User: The target is the anti-sigma factor antagonist from Mycobacterium sp.

Target sequence: MPPLTVSEDQVQDAVVVRVAGDLDAASADALRTGLRGALPGAAQQPSRLLVVDLTEVSYFGSAGLNAMLDCRDEAAAQHVTMTLVAKHPVVTRPIEVTGLGDVLPVHPTVAAALEGTGPPG

Starting antibody Fv, numbered sequentially along each chain: VH: QVHLVQSGAEVKEPGSSVTVSCKASGGTFNITIISWVRQAPGQGLEWMGGIIIKYGKATSAQRFQGRVTFTADESTTTVYMDLSSLRSDDTAVYYCAREEFYDSPSTGYIGPAQLGSWGQGTLVTVSS VL: EIVMTQSPATLSLSSGERATLSCRASRSVDYALAWYQQKPGQAPRLLIYDTSKRGTGFSARFAGSGSGTEFTLTISSLQSEDSAIYYCQQTDAGFLRTFGQGTKVEIK

Model: All structures and binding changes here are computed predictions, not laboratory measurements.

User: Heavy-chain F101, in CDR-H3, rests against the target's V97 and T98. Does F101→N do anything to predicted binding?

Model: Yes, it weakens it greatly, so the starting design remains the parent. Asparagine only grazes T98. A short polar side chain probably cannot replace the broad nonpolar surface that the ring lays over these residues.

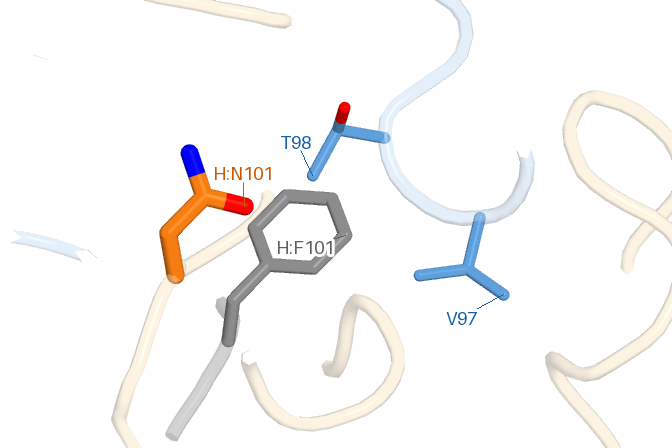
Heavy-chain F101→N beside target V97 and T98, with the old side chain gray, the new one orange and target residues blue. Only one of the repeated predictions is pictured each time, with dashes for its possible hydrogen bonds; the description keeps to bonds found in a majority of the models.

User: Heavy-chain Y55, in CDR-H2, contacts target L69, D73, L100 and V103 and hydrogen-bonds to D73, while light-chain G94 brushes E96 and V97. Do the predictions favour Y55→P + G94→N or disfavour it?

Model: They disfavour it, and the parent stays. Proline keeps only V103, and light-chain N94 makes no stable contact. Heavy-chain N30, I31 and I52 gain contacts, but heavy-chain G108 loses its backbone bond to target F60. Removing tyrosine's ring and hydroxyl is a plausible cause, though the substitutions are not separated.

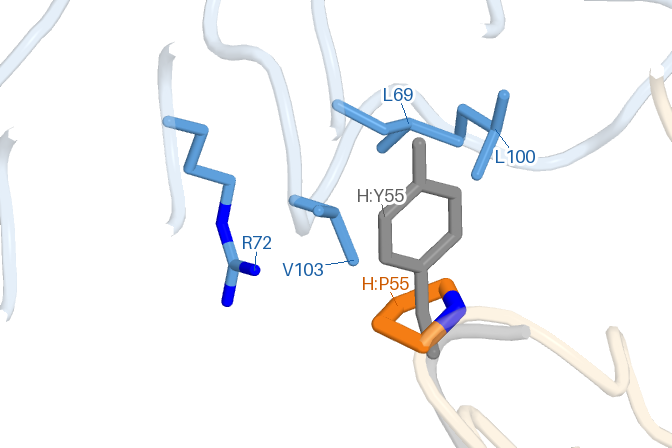
Heavy-chain Y55→P near target L69, R72, L100 and V103, with the old binder laid onto the new pose.

User: Heavy-chain I31, in CDR-H1, only skims target L69 and L100, and light-chain F95 skims E96, T98 and G99. Is modelled binding tighter or looser after I31→F + F95→R?

Model: Tighter, and this variant becomes the parent. Heavy-chain F31 settles against L65, L69 and L100, light-chain R95 lies against G99, and heavy-chain I33 now meets T98. The larger ring seems to fill a leucine patch that isoleucine hardly reached, although either substitution could contribute.

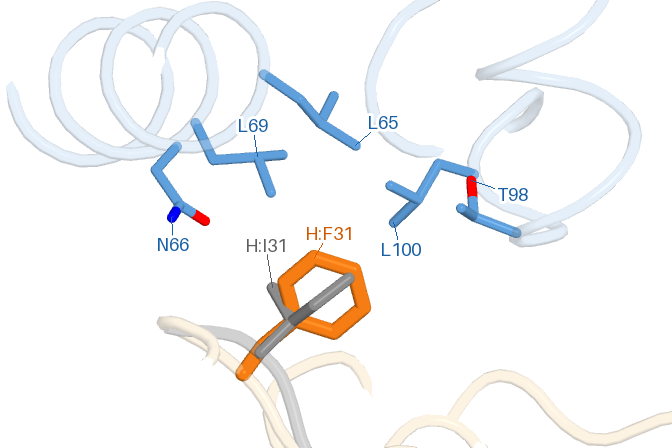
Heavy-chain I31→F among target L65, N66, L69, T98 and L100.

User: Heavy-chain I52 sits against target G99 and L100, and Y55 still spans L69, D73, L100 and V103. Is predicted binding lost with I52→R + Y55→N?

Model: Yes, it declines sharply, so neither is kept. R52 touches L100 and hydrogen-bonds to the backbone of T98 and G99, but N55 merely brushes D102 and V103, and several CDR-H1 contacts disappear. The new polar bonds apparently cannot make up for the lost cover over a largely hydrophobic surface.

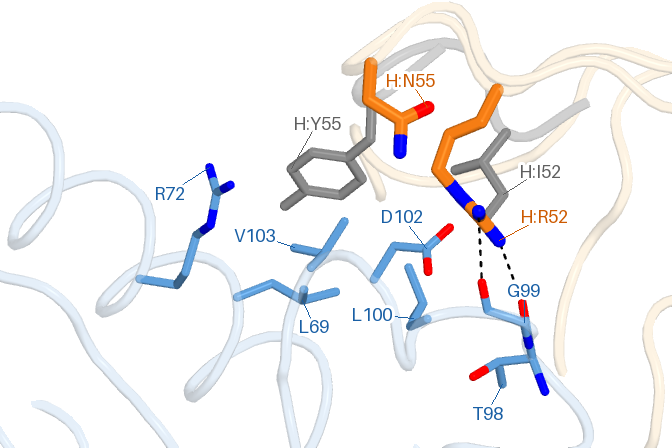
Heavy-chain I52→R + Y55→N near target L69, T98, G99, L100, D102 and V103.

User: Heavy-chain Y109 lies against target P89, V90, R93 and P94, while heavy-chain A113 has no stable contact. Would the Y109→H + A113→P variant be expected to bind less well than the parent?

Model: No, it is expected to bind better, and it becomes the parent. H109 keeps V90 and P94, and P113 reaches V97. The smaller ring may fit this helix more comfortably, or proline may stiffen CDR-H3 while adding a nonpolar contact. The pair cannot tell us which.

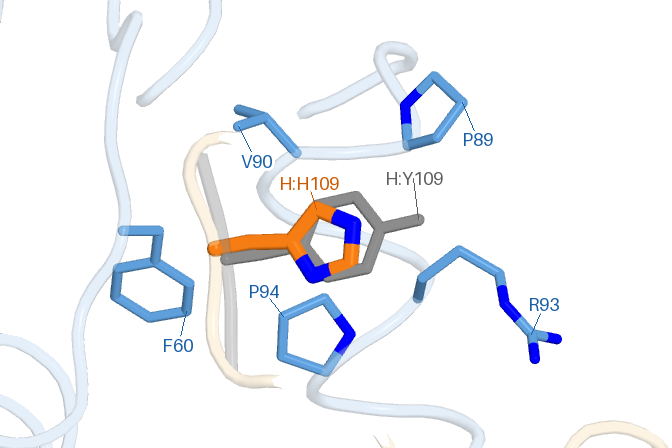
Heavy-chain Y109→H beside target F60, P89, V90, R93 and P94.

User: Heavy-chain F31 covers target L65, L69 and L100. Heavy-chain D103 sits against G61 and S62, hydrogen-bonding to the backbone and side chain of S62. Does F31→Y + D103→R compromise modelled binding relative to the parent?

Model: Yes, severely, and the parent stands. The variant cannot be placed reliably on the target, so there are no new contacts to interpret. Aspartate suits the start of a helix, where S62 lies, and arginine would reverse that charge. Tyrosine might also push a hydroxyl among the leucines. Both ideas are conjecture.

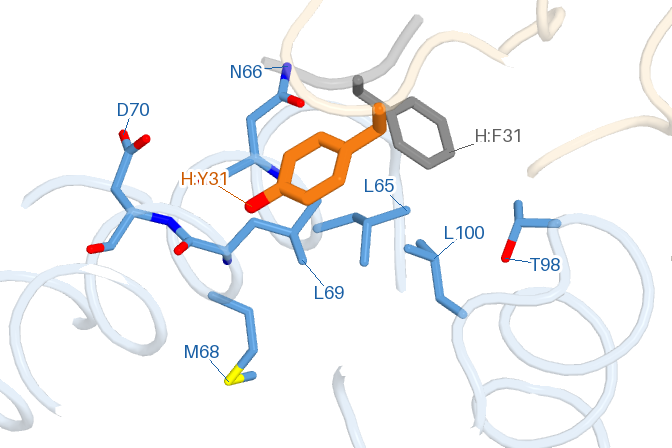
Heavy-chain F31→Y near target L65, N66, L69, D70 and L100, with the variant laid onto the earlier design's pose.

User: Heavy-chain G108 makes a backbone-to-backbone hydrogen bond with target F60. Does G108→F affect predicted binding at all?

Model: Yes, it weakens it, so glycine stays. The ring reaches P89 and R93, but both this position and heavy-chain I110 lose their backbone bonds to F60. A side chain here probably disturbs the loop's close fit, costing more than the extra packing returns.

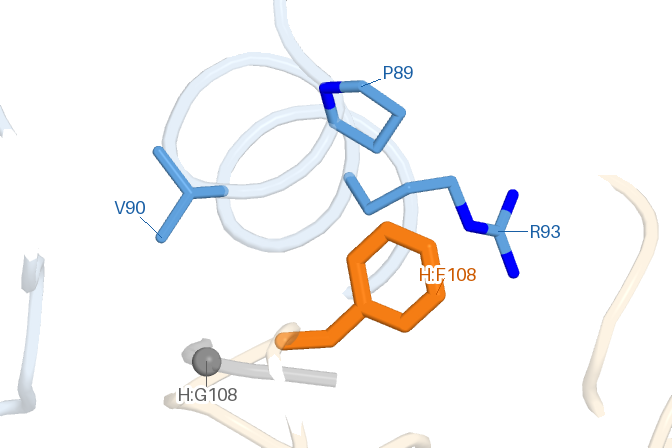
Heavy-chain G108→F near target P89, V90 and R93, with the old binder laid onto the new pose.

User: In this parent, heavy-chain F101 touches target T98, and heavy-chain H109 touches V90 and P94. Does F101→R + H109→W favour or disfavour computed binding?

Model: It strongly disfavours it, and the parent is unchanged. R101 stays against T98 and hydrogen-bonds to its backbone, while W109 contacts P89, V90 and R93. Elsewhere, heavy-chain F31 loses L65, I33 loses T98 and Y55 loses L100. The bulkier pair may unseat the neighbouring loops, and the result agrees with the earlier cost of replacing F101.

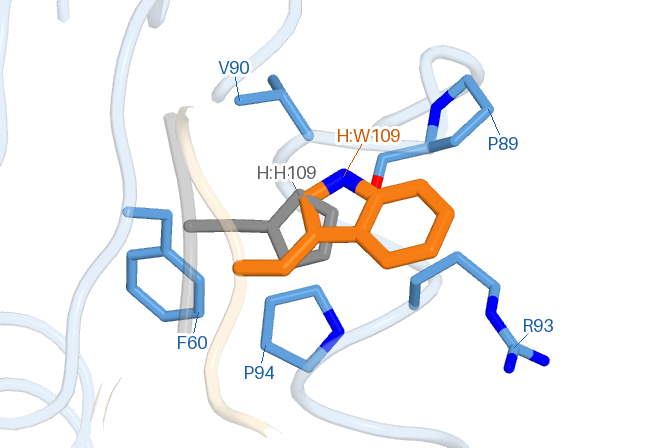
Heavy-chain H109→W beside target F60, P89, V90, R93 and P94.

User: With heavy-chain F101 against target T98 and light-chain R95 against G99, is predicted binding tighter or looser after F101→A + R95→G?

Model: Looser, so both are dropped. A101 has no stable contact and G95 only grazes E96 and V97, although heavy-chain P113 picks up T98. Trimming both side chains probably leaves this stretch of the target poorly covered.

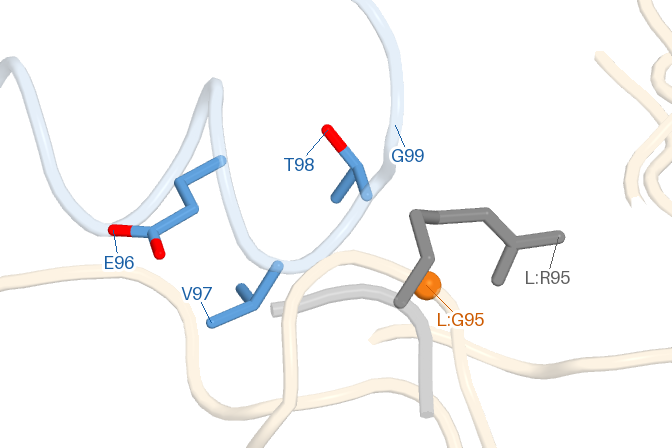
Light-chain R95→G beside target E96, V97, T98 and G99.

User: Heavy-chain F29, in CDR-H1, makes no lasting contact with the target in this parent. Is modelled binding lost with F29→S?

Model: No, it's gained, and this variant is the new parent. Serine itself barely reaches target N66, but neighbouring heavy-chain N30 gains backbone-mediated hydrogen bonds with N66 and packs against L69. The benefit looks indirect: removing the bulky ring may let the loop settle closer to the helix.

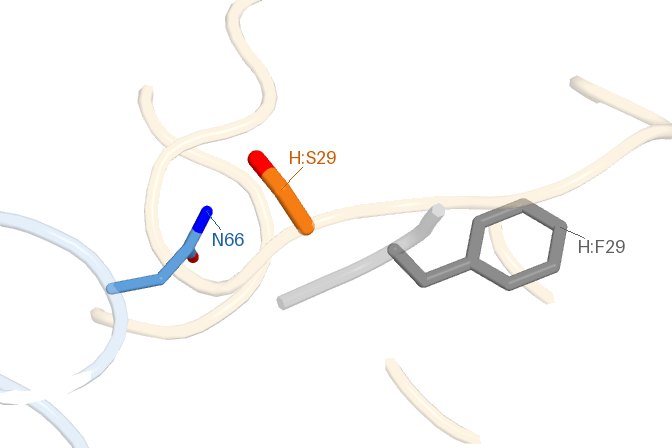
Heavy-chain F29→S near target N66, with the old binder laid onto the new pose.

User: Light-chain G94 brushes target E96 and V97, and light-chain R95 now lies against T98 and G99. Would the G94→S + R95→P variant be predicted to bind less well than the parent?

Model: No, about as well, and the parent is retained. S94 hydrogen-bonds to the backbone of E96, P95 has no stable contact, and heavy-chain P112 gains V97. Either the gains offset the loss or this part of CDR-L3 contributes little. Arginine at light-chain 95 does not appear essential.

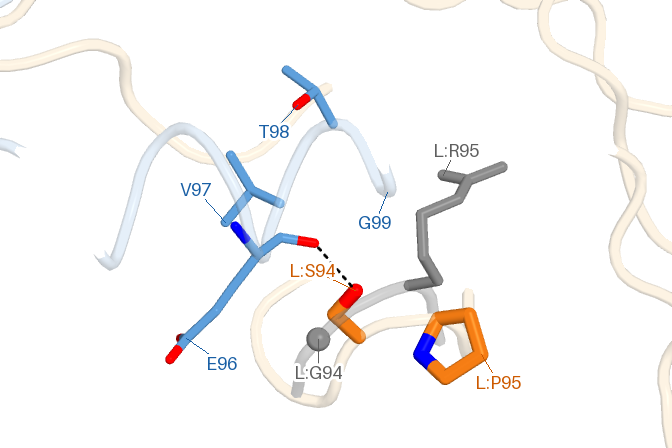
Light-chain G94→S + R95→P beside target E96, V97, T98 and G99.

User: Heavy-chain F31 now contacts target S62, L65, N66, L69 and T98, and heavy-chain D103 still bonds to S62. Does F31→I + D103→N compromise predicted binding?

Model: Yes, it does, so the parent stays. I31 retains only L65, whereas N103 still touches G61 and keeps the hydrogen bonds to S62. That points to the missing ring as the likelier cause, though losing aspartate's charge could also matter.

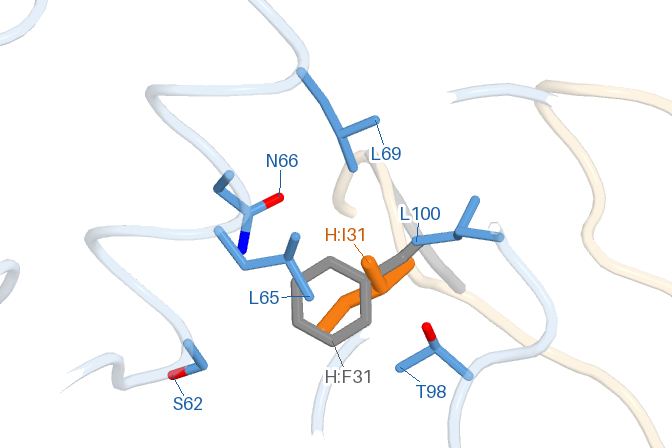
Heavy-chain F31→I among target S62, L65, N66, L69, T98 and L100.

User: Heavy-chain G108 bonds to the backbone of target F60, and light-chain G94 skims E96 and V97. Does G108→T + G94→S do anything to computed binding?

Model: Yes, it weakens it, and neither is carried forward. T108 keeps the F60 bond and adds V90, while S94 only brushes E96. Heavy-chain N30 gains a bond to N66, but heavy-chain I110 loses P94 and light-chain R95 loses T98. Since G94→S was tolerated in another pairing, threonine is the likelier cause. Even with the backbone bond intact, a side chain here may shift the loop.

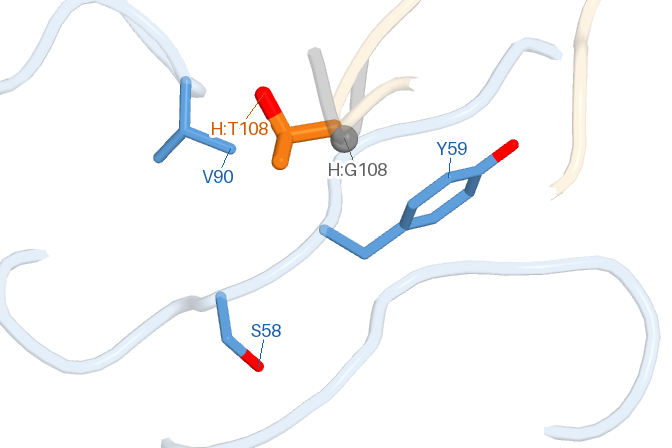
Heavy-chain G108→T near target S58, Y59 and V90.

User: Light-chain D92 forms a salt bridge and a backbone hydrogen bond with target R93, and light-chain R97 bonds to the backbone of target V97. Do the predictions favour D92→T + R97→F or disfavour it?

Model: Neither, it seems, so the parent is kept. T92 barely reaches R93 and F97 has no stable contact. Light-chain R95 lets go of T98 but takes over the bond to V97, which may compensate. The salt bridge may be worth little because water competes for such charges.

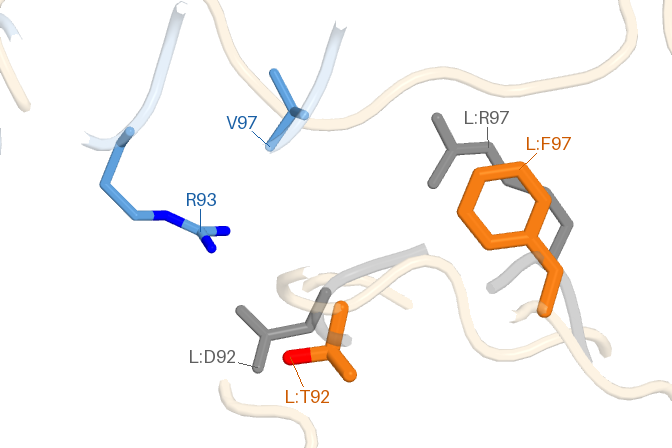
Light-chain D92→T + R97→F beside target R93 and V97.

User: Heavy-chain N30 hydrogen-bonds with target N66 and D70 and touches L69, while heavy-chain F31 covers S62, L65, N66, L69 and T98. Tighter or looser predicted binding after N30→L + F31→K?

Model: Much looser, and the parent stands. L30 makes no stable contact. K31 touches L69 and forms a salt bridge with D70, but gives up the ring's other contacts. Heavy-chain K54 also loses its salt bridge to D73, and H109 loses R93. The pair puts a nonpolar residue where hydrogen bonds were and a charge where nonpolar packing was, which probably explains the drop.

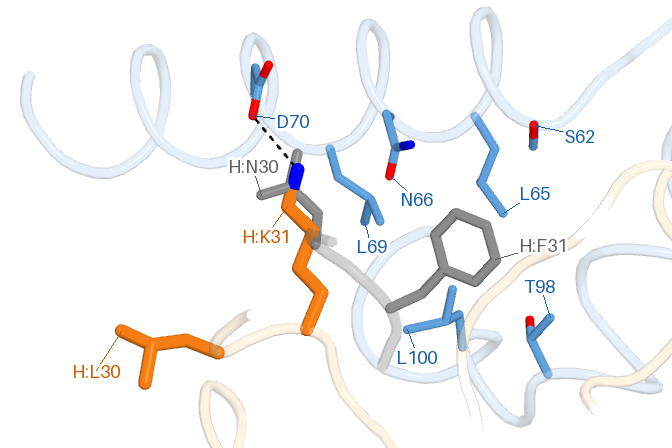
Heavy-chain N30→L + F31→K near target S62, L65, N66, L69, D70, T98 and L100.

User: Which design comes out best overall?

Model: The one carrying heavy-chain F29→S + I31→F + Y109→H + A113→P and light-chain F95→R. It is predicted to bind far better than the start, and its interface is modelled with confidence.

Final sequence: VH: QVHLVQSGAEVKEPGSSVTVSCKASGGTSNFTIISWVRQAPGQGLEWMGGIIIKYGKATSAQRFQGRVTFTADESTTTVYMDLSSLRSDDTAVYYCAREEFYDSPSTGHIGPPQLGSWGQGTLVTVSS VL: EIVMTQSPATLSLSSGERATLSCRASRSVDYALAWYQQKPGQAPRLLIYDTSKRGTGFSARFAGSGSGTEFTLTISSLQSEDSAIYYCQQTDAGRLRTFGQGTKVEIK

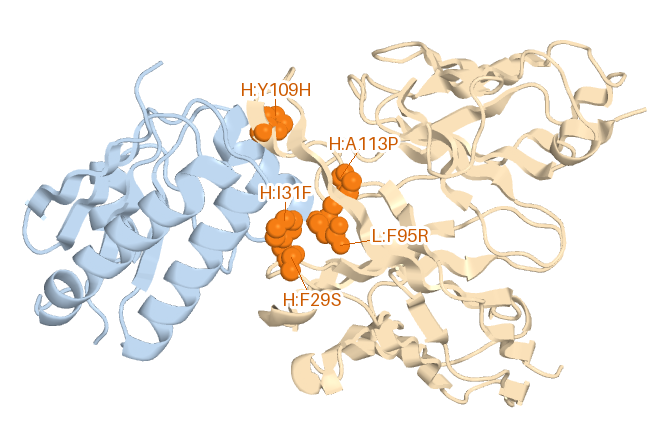
The whole final complex, with the target pale blue, the binder pale orange and side chains that differ from the start as orange spheres.

User: What does this target want from a binder?

Model: The predictions favour aromatic and aliphatic cover over its nonpolar surface, mostly from the heavy chain. That means F31 against target L65 and L69, Y55 across L69, L100 and V103, and F101 on V97 and T98, supported by I33, I52 and I110. Around that core, they favour short polar side chains: heavy-chain N30 for target N66 and D70, and D103 for S62. Heavy-chain K54 and K57 pair with target D73 and D102, though neither was varied.

Loop fit seems to matter too. The predictions favour serine over phenylalanine at heavy-chain 29, glycine at 108 against the target's F60 backbone, and histidine at 109 together with proline at 113. The light-chain contacts look more negotiable.

The changes to avoid are smaller or charged replacements for the heavy-chain rings at 31, 55 and 101, and added bulk at 108, although much of that evidence comes from paired substitutions. In these predictions, a new hydrogen bond or salt bridge does not make up for losing one of those rings.